The target, a secretion system C-terminal sorting domain-containing protein from Polaribacter: MKTLKKITLVALMLGTLMGYANEDKNTTDKKAKRTVKVEFKNVKKGQSLTIKDNQGTAFYSNEIKNSGNYSRIFNFSALEDGIYSAELNKDFEIHIKEFYVKNGLVTFLNNNNEKVFKPVIRAKENLIYVSKLAFKQESVKIIIHYNDEVVLSETLVGKELQRAYKLSKNKTGKYKIVVISDNRSYIKEFTL

The starting design, a 63-residue minibinder: MKKTFTYEGREFEYEVFPSAKYGDATYFFLLAKDIETGKEAIATAKKIGDKFTVLKLTYLEEI

Structure prediction before any mutation:
């Protein structure tokens, strides 16, 4: 009965559990449920939804087929206990909704749309541009490889993170730019 | 005709790369070039209503 006590703790809102049976599908109601609606506004065709475990491993990935508002019902009851995230990957930002699974019951950790801004990486001829909006003053690391050898490694801190680099036109070959931001890696490759 | 901005007494022509909204502001990444010297730079700007402000400019670095 120890697991029932934990279920009872998750259902500390026993009155709300009864209300759950009566109140069908209230998105502001943070009651635990076996099936949940995952919603994102103003999505565009070609963006993607991923659902990740607490180690960042995606176990669901789907491309958005229709622009507009996205809504899909998921059954997460078979997931292991833990914290998960539903991430909508847009062109320049990622919208994140975290949820908690306990004994097959899902609770979203907040009602807001957490978001992170993606770094922007552009390569044009022998020029490289990197920009990031870092309103929480998070760090960004930039690593440039030439023929698989690191030729630049730089860490930026601040709100308006930006760099423009000029490569030597005489150093032809393979370049790889790795930008690490918000514990995510972004890669741009090109041949000069 | 390209648009221009002034930063620290220098005039730059620019093009907008991408933009993003945060609160009441729109933020822009600008590819910029000093009109007099031709030196290339990247900048971040903020727009609130009709007010456009360049927040930071960084010149091109050779590596």
């Amino acid at each position: 009965m120890k697991t029932l006590k934990k279920i009872t703790l998750v259902a500390l809102m026993l009155g709300t559990l009864m209300g759950y049976a009566n109140e069908d599908k209230n998105t502001t109601d943070k009651k635990a449920k076996r099936t949940v609606k995952v919603e994102f506004k103003n999505v565009k065709k070609g963006q993607s939804l991923t659902i990740k475990d607490n180690q960042g491993t995606a176990f669901y990935s789907n491309e958005i087929k229709n622009s507009g508002n996205y809504s899909r019902i998921f059954n997460f009851s078979a997931l292991e206990d833990g914290i998960y995230s539903a991430e909508l990957n847009k062109d320049f930002e990622i919208h994140i909704k975290e949820f908690y699974v306990k004994n097959g019951l899902v609770t979203f950790l907040n009602n807001n749309n957490e978001k992170v801004f993606k770094p922007v990486i552009r390569a044009k001829e022998n020029l490289i541009y990197v920009s990031k909006l870092a309103f929480k003053q998070e760090s960004v690391k930039i690593i440039i490889h030439y023929n698989d050898e690191v030729v630049l490694s730089e860490t930026l801190v601040g709100k308006e993170l930006q760099r423009a680099y000029k490569l030597s036109k005489n150093k032809t070959g393979k370049y790889k730019i790795v930008v690490i931001s918000d514990n995510r890696s972004y890669i741009k490759e090109f041949t000069l | 005709m390209k648009k221009t901005f002034t930063y620290e007494g220098r005039e730059f022509e620019y093009e907008v790369f991408p933009s993003a909204k945060y609160g009441d502001a729109t933020y822009f990444f600008l590819l910029a070039k000093d009109i007099e010297t031709g030196k290339e730079a990247i900048a971040t700007a903020k727009k609130i209503g009709d007010k456009f402000t360049v927040l930071k400019l960084t010149y091109l670095e050779e590596i």

The site ran across the target's strands and loops, with aromatic residues (F92, F117, Y129, F135, Y165) among charged ones (R122, K124, E154, K166). The binder met it with four strands and its C-terminal tail. Nothing here was made or measured; all structures and binding effects were predicted.

Residues are the binder's unless marked as the target's. The starting design was the first lead.

## Candidate 1

The mutations were I42→V + K56→R + E62→V + I63→L. I42 had packed against target Y129 and Q162–A164, K56 against target E160 and Q162, E62 against target K166, and I63 against target L152, Y165 and L167.

The candidate was expected to be a much weaker binder. L63 kept its contacts, but the shorter V42 lost target R163 and A164, and V62 hardly reached target K166. R56 lost the hydrogen bond to target E160 and lay near target R163, possibly adding repulsion.

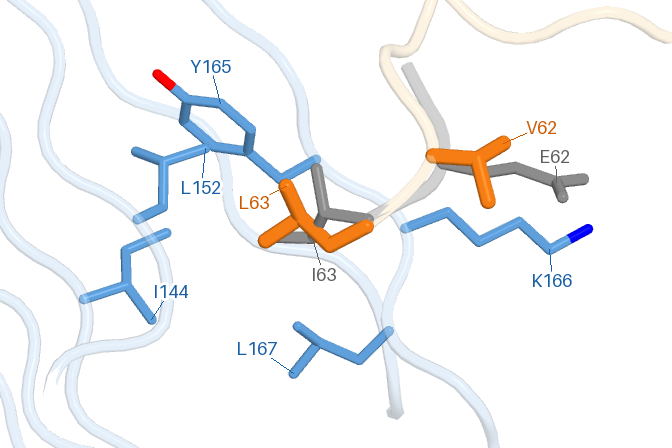
I63→L and E62→V near target L152, Y165 and K166, with old side chains gray, new ones orange and target residues blue. Each close-up shows one of several predicted models, with close polar atoms joined by dashes; some don't hold up in repeat predictions, and the text doesn't count them.

## Candidate 2

In Y22→Q + K56→R + L60→I + E61→D, Y22 had rested on target F117 and F135, K56 on target E160 and Q162, and L60 on target A164–K166. E61 had formed backbone hydrogen bonds with target A164 and K166.

A much weaker binder was predicted. Q22 lost target F117, R56 and D61 made little contact, and I60 moved toward target L127. The tail had probably loosened from the target's strand.

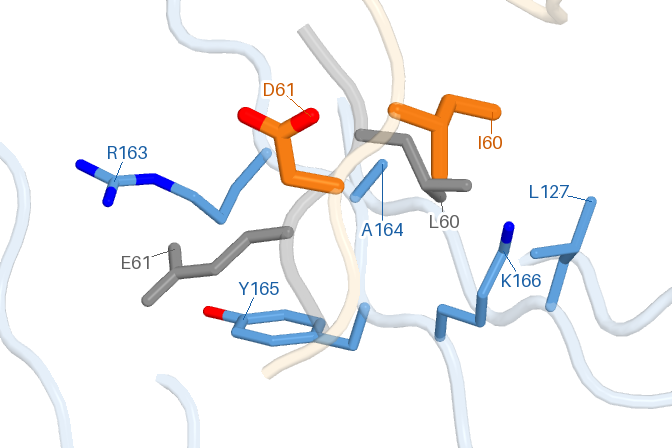
L60→I and E61→D beside target L127 and R163–K166.

## Candidate 3

F29→K replaced a ring on strand 3 that lay against target V120 and S131–L133.

This was expected to be a much weaker binder, and no reliable pose emerged. In these surroundings, exchanging a ring for a charge may have removed essential hydrophobic packing.

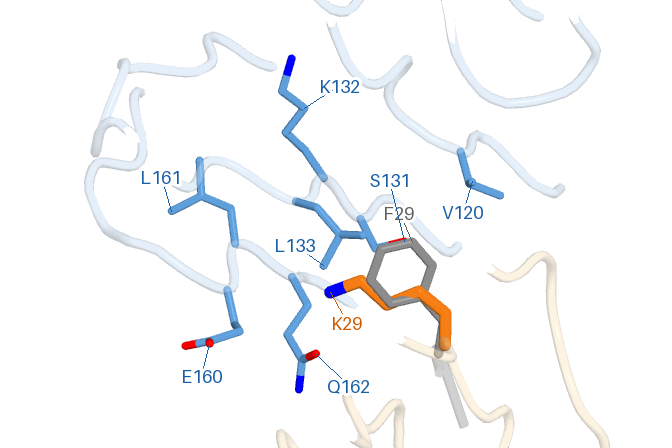
F29→K with target V120 and S131–L133.

## Candidate 4

This candidate carried P18→A + L55→M + L57→E + E62→K. P18 had contacted target F92 and V120, L55 target E160, and E62 target K166; L57 only grazed target Q162.

Predicted binding was much weaker. A18 sat against target R122, while A20 and K21 lost target F117 and K115. Strand 2 appeared to have slipped, though no single mutation could be blamed.

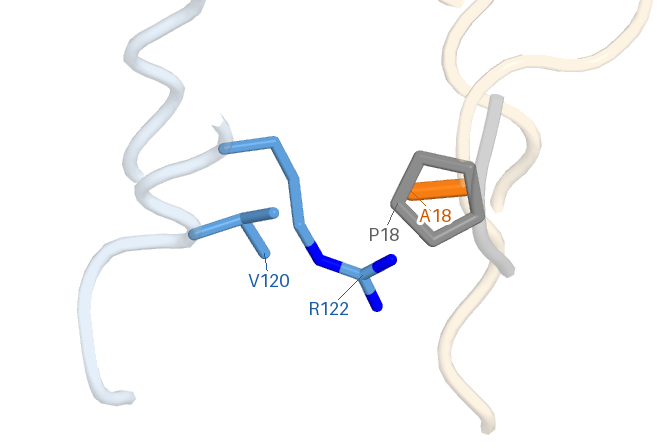
P18→A near target V120 and R122, with the old binder laid onto the new pose.

## Candidate 5

E61→L removed an acid that sat near target E154 while its backbone bonded to target A164 and K166.

Binding was expected to be about the same, so the lead stayed. L61 preserved the backbone bonds and packed against target Y165. Relieving the like-charge pairing was apparently not enough.

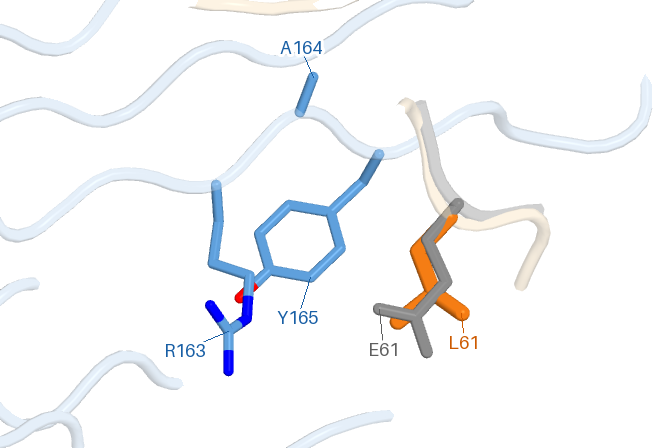
E61→L beside target R163, A164 and Y165.

## Candidate 6

L31→A shortened a strand 3 side chain that touched target R122 and Y129.

The result was expected to be a stronger binder and became the current lead. A31 touched only target Y129, and in this model E15 formed a salt bridge with target R122. Leucine may have crowded that arginine.

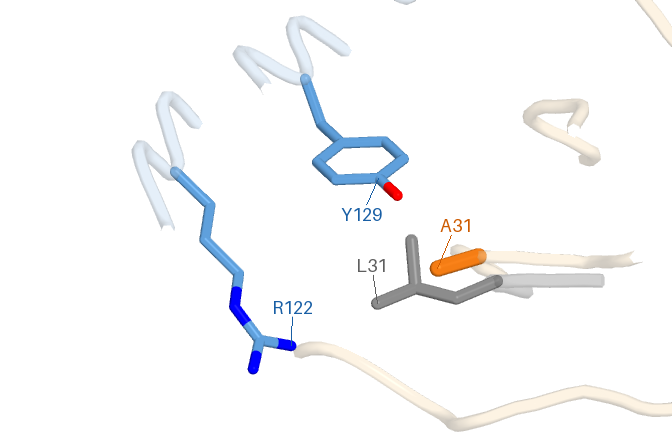
L31→A next to target R122 and Y129.

## Candidate 7

Next came E15→Q + L57→I + E61→N + I63→V. E15 had paired with target R122, and L57 was peripheral. E61 had bonded to the target's backbone, and I63 had packed against target L152, Y165 and L167.

The prediction was a much weaker binder than the current lead. N61 and V63 kept the backbone bonds, but neutral Q15 gave up the salt bridge, a plausible cause. L60 also lost target Y165.

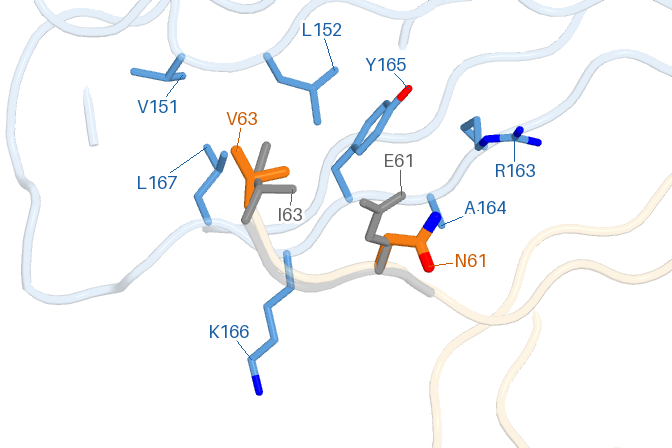
I63→V and E61→N near target L152 and R163–L167.

## Candidate 8

The set F17→Y + A20→P + Y22→F + L57→Y fell mostly on strand 2. F17 had touched target R122 and Y129, A20 target F117, and Y22 target K115, F117 and F135; L57 contributed little.

It was expected to be a weaker binder. F22 kept its contacts, and P20 added target F92 and L133. Y17 bonded to target S131 but left target Y129, and the E15 salt bridge disappeared, perhaps outweighing the gains.

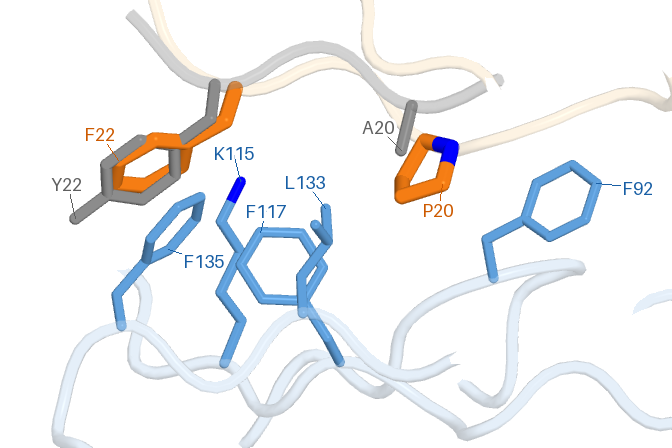
Y22→F and A20→P among target F92, F117, L133 and F135.

## Candidate 9

Before F17→Y + P18→V + A31→R + E61→W, F17 lay on target R122 and Y129, P18 on target F92 and V120, A31 on target Y129, and E61 along target A164 and K166.

Weaker binding was predicted. V18 kept its partners, and W61 packed against target L152 and Y165. However, R31 brought positive charge near target K124, Y17 again left target Y129, and E15 lost its salt bridge. This basic patch probably disfavored the arginine.

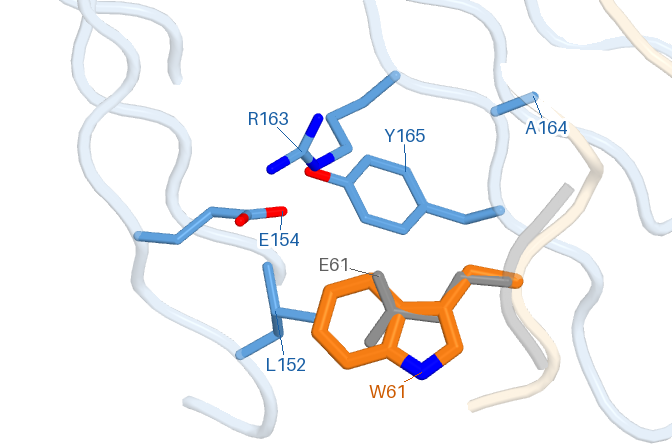
E61→W near target L152, E154 and Y165.

## Candidate 10

The mutations were P18→A + S19→A + K56→Y + E61→K. P18 had met target F92 and V120, and S19 only brushed target F92. K56 had bonded to target E160 and Q162, and E61 had faced target E154.

This candidate was expected to be a stronger binder, and all four mutations were carried forward. A18 kept proline's contacts, and Y56 packed against target K159 and E160. K61 formed a salt bridge with target E154 and touched target Y165. Turning repulsion into attraction likely helped, although this mutation was not tried alone.

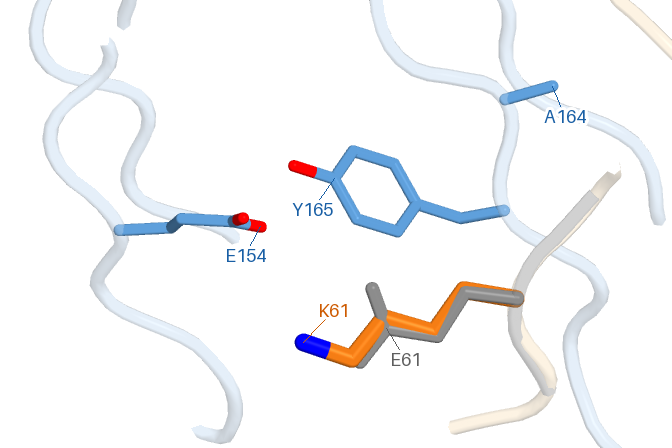
E61→K with target E154, A164 and Y165.

## Candidate 11

I42→F + L60→D + K61→L + I63→Q altered strand 4 and the tail. I42 had packed against target Y129 and Q162–A164, and the other three had lined target A164–L167, with K61 also pairing with target E154.

A much weaker binder was expected. F42 turned toward target V120 and R122, and E15 lost its salt bridges. D60 paired with target K166, but L61 and Q63 lost their backbone bonds. Polar replacements seemed poorly suited to the tail's hydrophobic contacts.

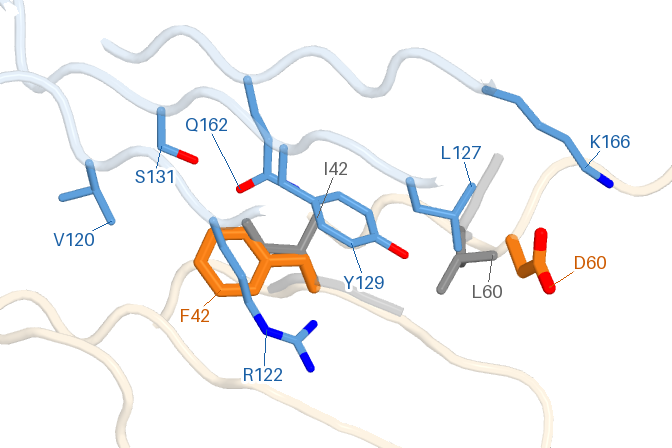
I42→F and L60→D near target R122, Y129 and K166, with the old binder laid onto the new pose.

## Candidate 12

In A20→I + F29→K + I63→V, A20 had touched target F117, F29 target V120, S131 and L133, and I63 target L152, Y165 and L167.

The combination was expected to be a stronger binder and became the current lead. I20 reached target F92, F117 and L133, K29 hydrogen-bonded to target S131, and V63 kept its contacts. E40 gained a hydrogen bond to target Y129. Unlike in candidate 3, lysine was accommodated, perhaps because I20 supplied nearby packing or earlier mutations had steadied the pose.

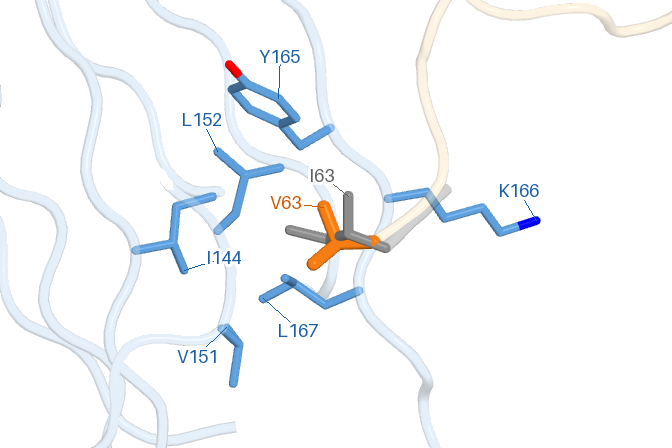
I63→V among target L152, Y165 and L167.

## Candidate 13

This candidate combined A19→I + T44→R + L57→D + L60→I. T44 had hydrogen-bonded to target Q162, and L60 had covered target A164–K166; the other two hardly touched the target.

Expected binding was much weaker. R44 gained a salt bridge with target E160 but lost threonine's hydrogen bond, and I60 lost target Y165. The K29 and E40 hydrogen bonds also vanished, suggesting a wider disturbance.

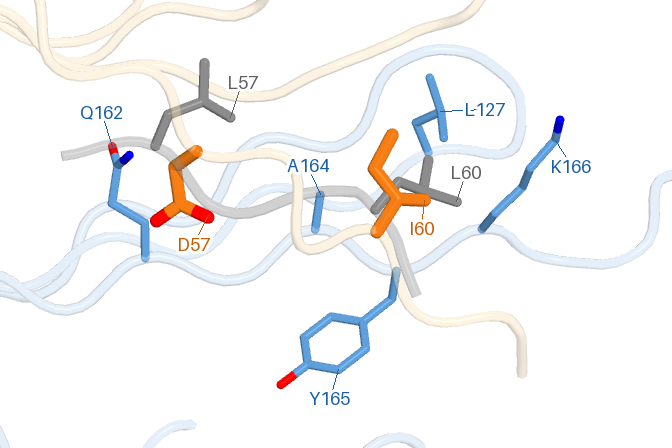
L60→I and L57→D near target Q162 and A164–K166.

## Candidate 14

With F17→A + K21→R + A43→L + K61→R, the main contacts involved were F17 on target V120, R122 and Y129, and K61 on target E154 and Y165. K21 and A43 were marginal.

It was expected to be a much weaker binder. A17 was too short to replace the ring's packing, probably a major cost. R61 kept the salt bridge but left target Y165 and approached the like charge of target R163.

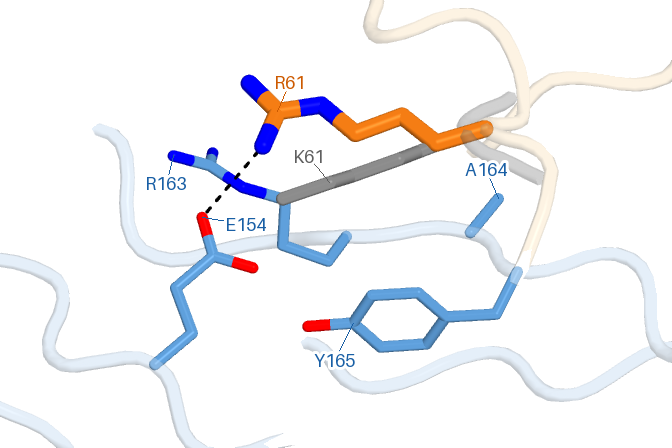
K61→R beside target E154, R163 and Y165.

## Candidate 15

A18→P + K29→F + A31→L + V63→I restored starting residues. A18 had contacted target F92 and V120, K29 target S131 and L133, A31 target Y129, and V63 target L152, Y165 and L167.

The model pointed to a much weaker binder. I63 kept its contacts, but the pose shifted: L31 moved to target L127, and both E15 and F17 lost target R122. The bulkier residues may not have fitted alongside I20.

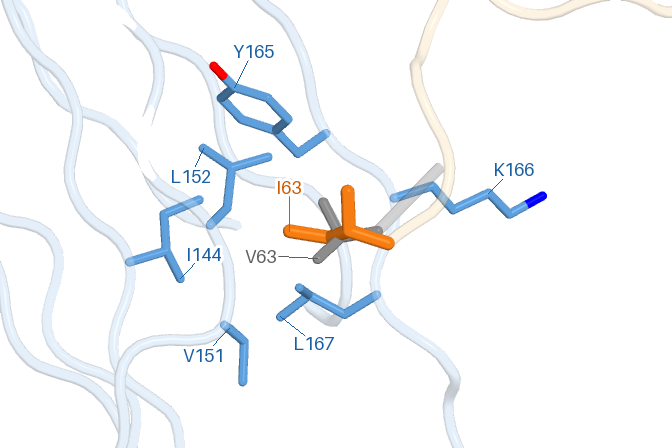
V63→I with target L152, Y165 and L167.

## Candidate 16

The mutations were F17→Y + Y22→S + T58→N. F17 had packed against target V120, R122 and Y129, Y22 against target K115, F117 and F135, and T58 had bonded to target Q162.

No clear change in binding was expected, and the current lead remained. Y17 kept the ring's contacts, S22 retained only target F135, and N58 bonded to both target E160 and Q162. Gains and losses may have cancelled.

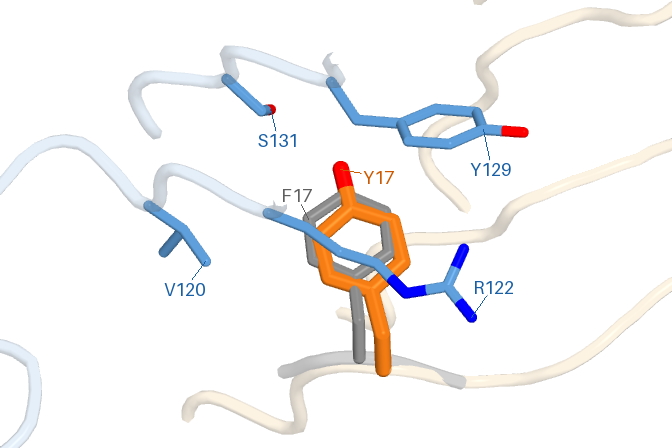
F17→Y among target V120, R122, Y129 and S131.

## The final design

Candidate 12 was the best overall and was expected to be a much stronger binder than the start, with a confidently modelled interface. It carried P18→A + S19→A + A20→I + F29→K + L31→A + K56→Y + E61→K + I63→V.

Its sequence: MKKTFTYEGREFEYEVFAAIKYGDATYFKLAAKDIETGKEAIATAKKIGDKFTVLYLTYLKEV

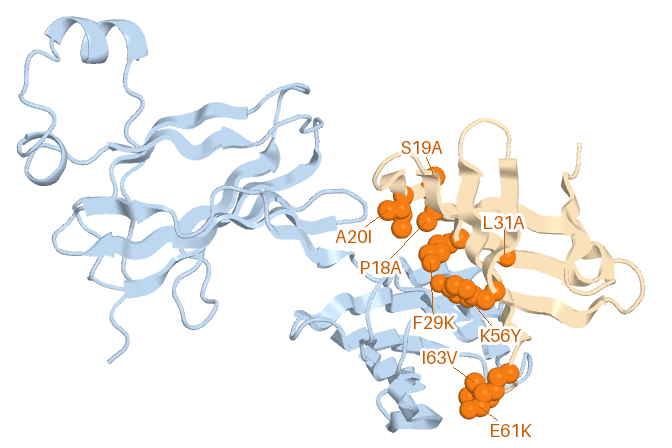
The whole final complex, with the target pale blue, the binder pale orange and side chains differing from the start as orange spheres.

## What the target wanted

Around target R122 and Y129, the predictions favored an acid at 15, an aromatic ring at 17, a small residue at 31 and isoleucine at 42. Only the alanine at 31 showed a predicted gain in isolation. Isoleucine at 20 suited the hydrophobic patch of target F92, F117 and L133, flanked by Y22 and Y27. Lysine at 29 depended on its surroundings.

Elsewhere, the predictions favored hydrogen-bonding side chains at 44 and 58 for target Q162, and a tail whose backbone paired with target A164 and K166. That tail fared best with leucine at 60, lysine at 61 opposite target E154, and a branched hydrophobic residue at 63.

Changes to avoid, although seen only in combinations, were losing the acid at 15 or the ring at 17, adding bulk at 31, placing arginine near target K124 or R163, and making 60 and 63 polar.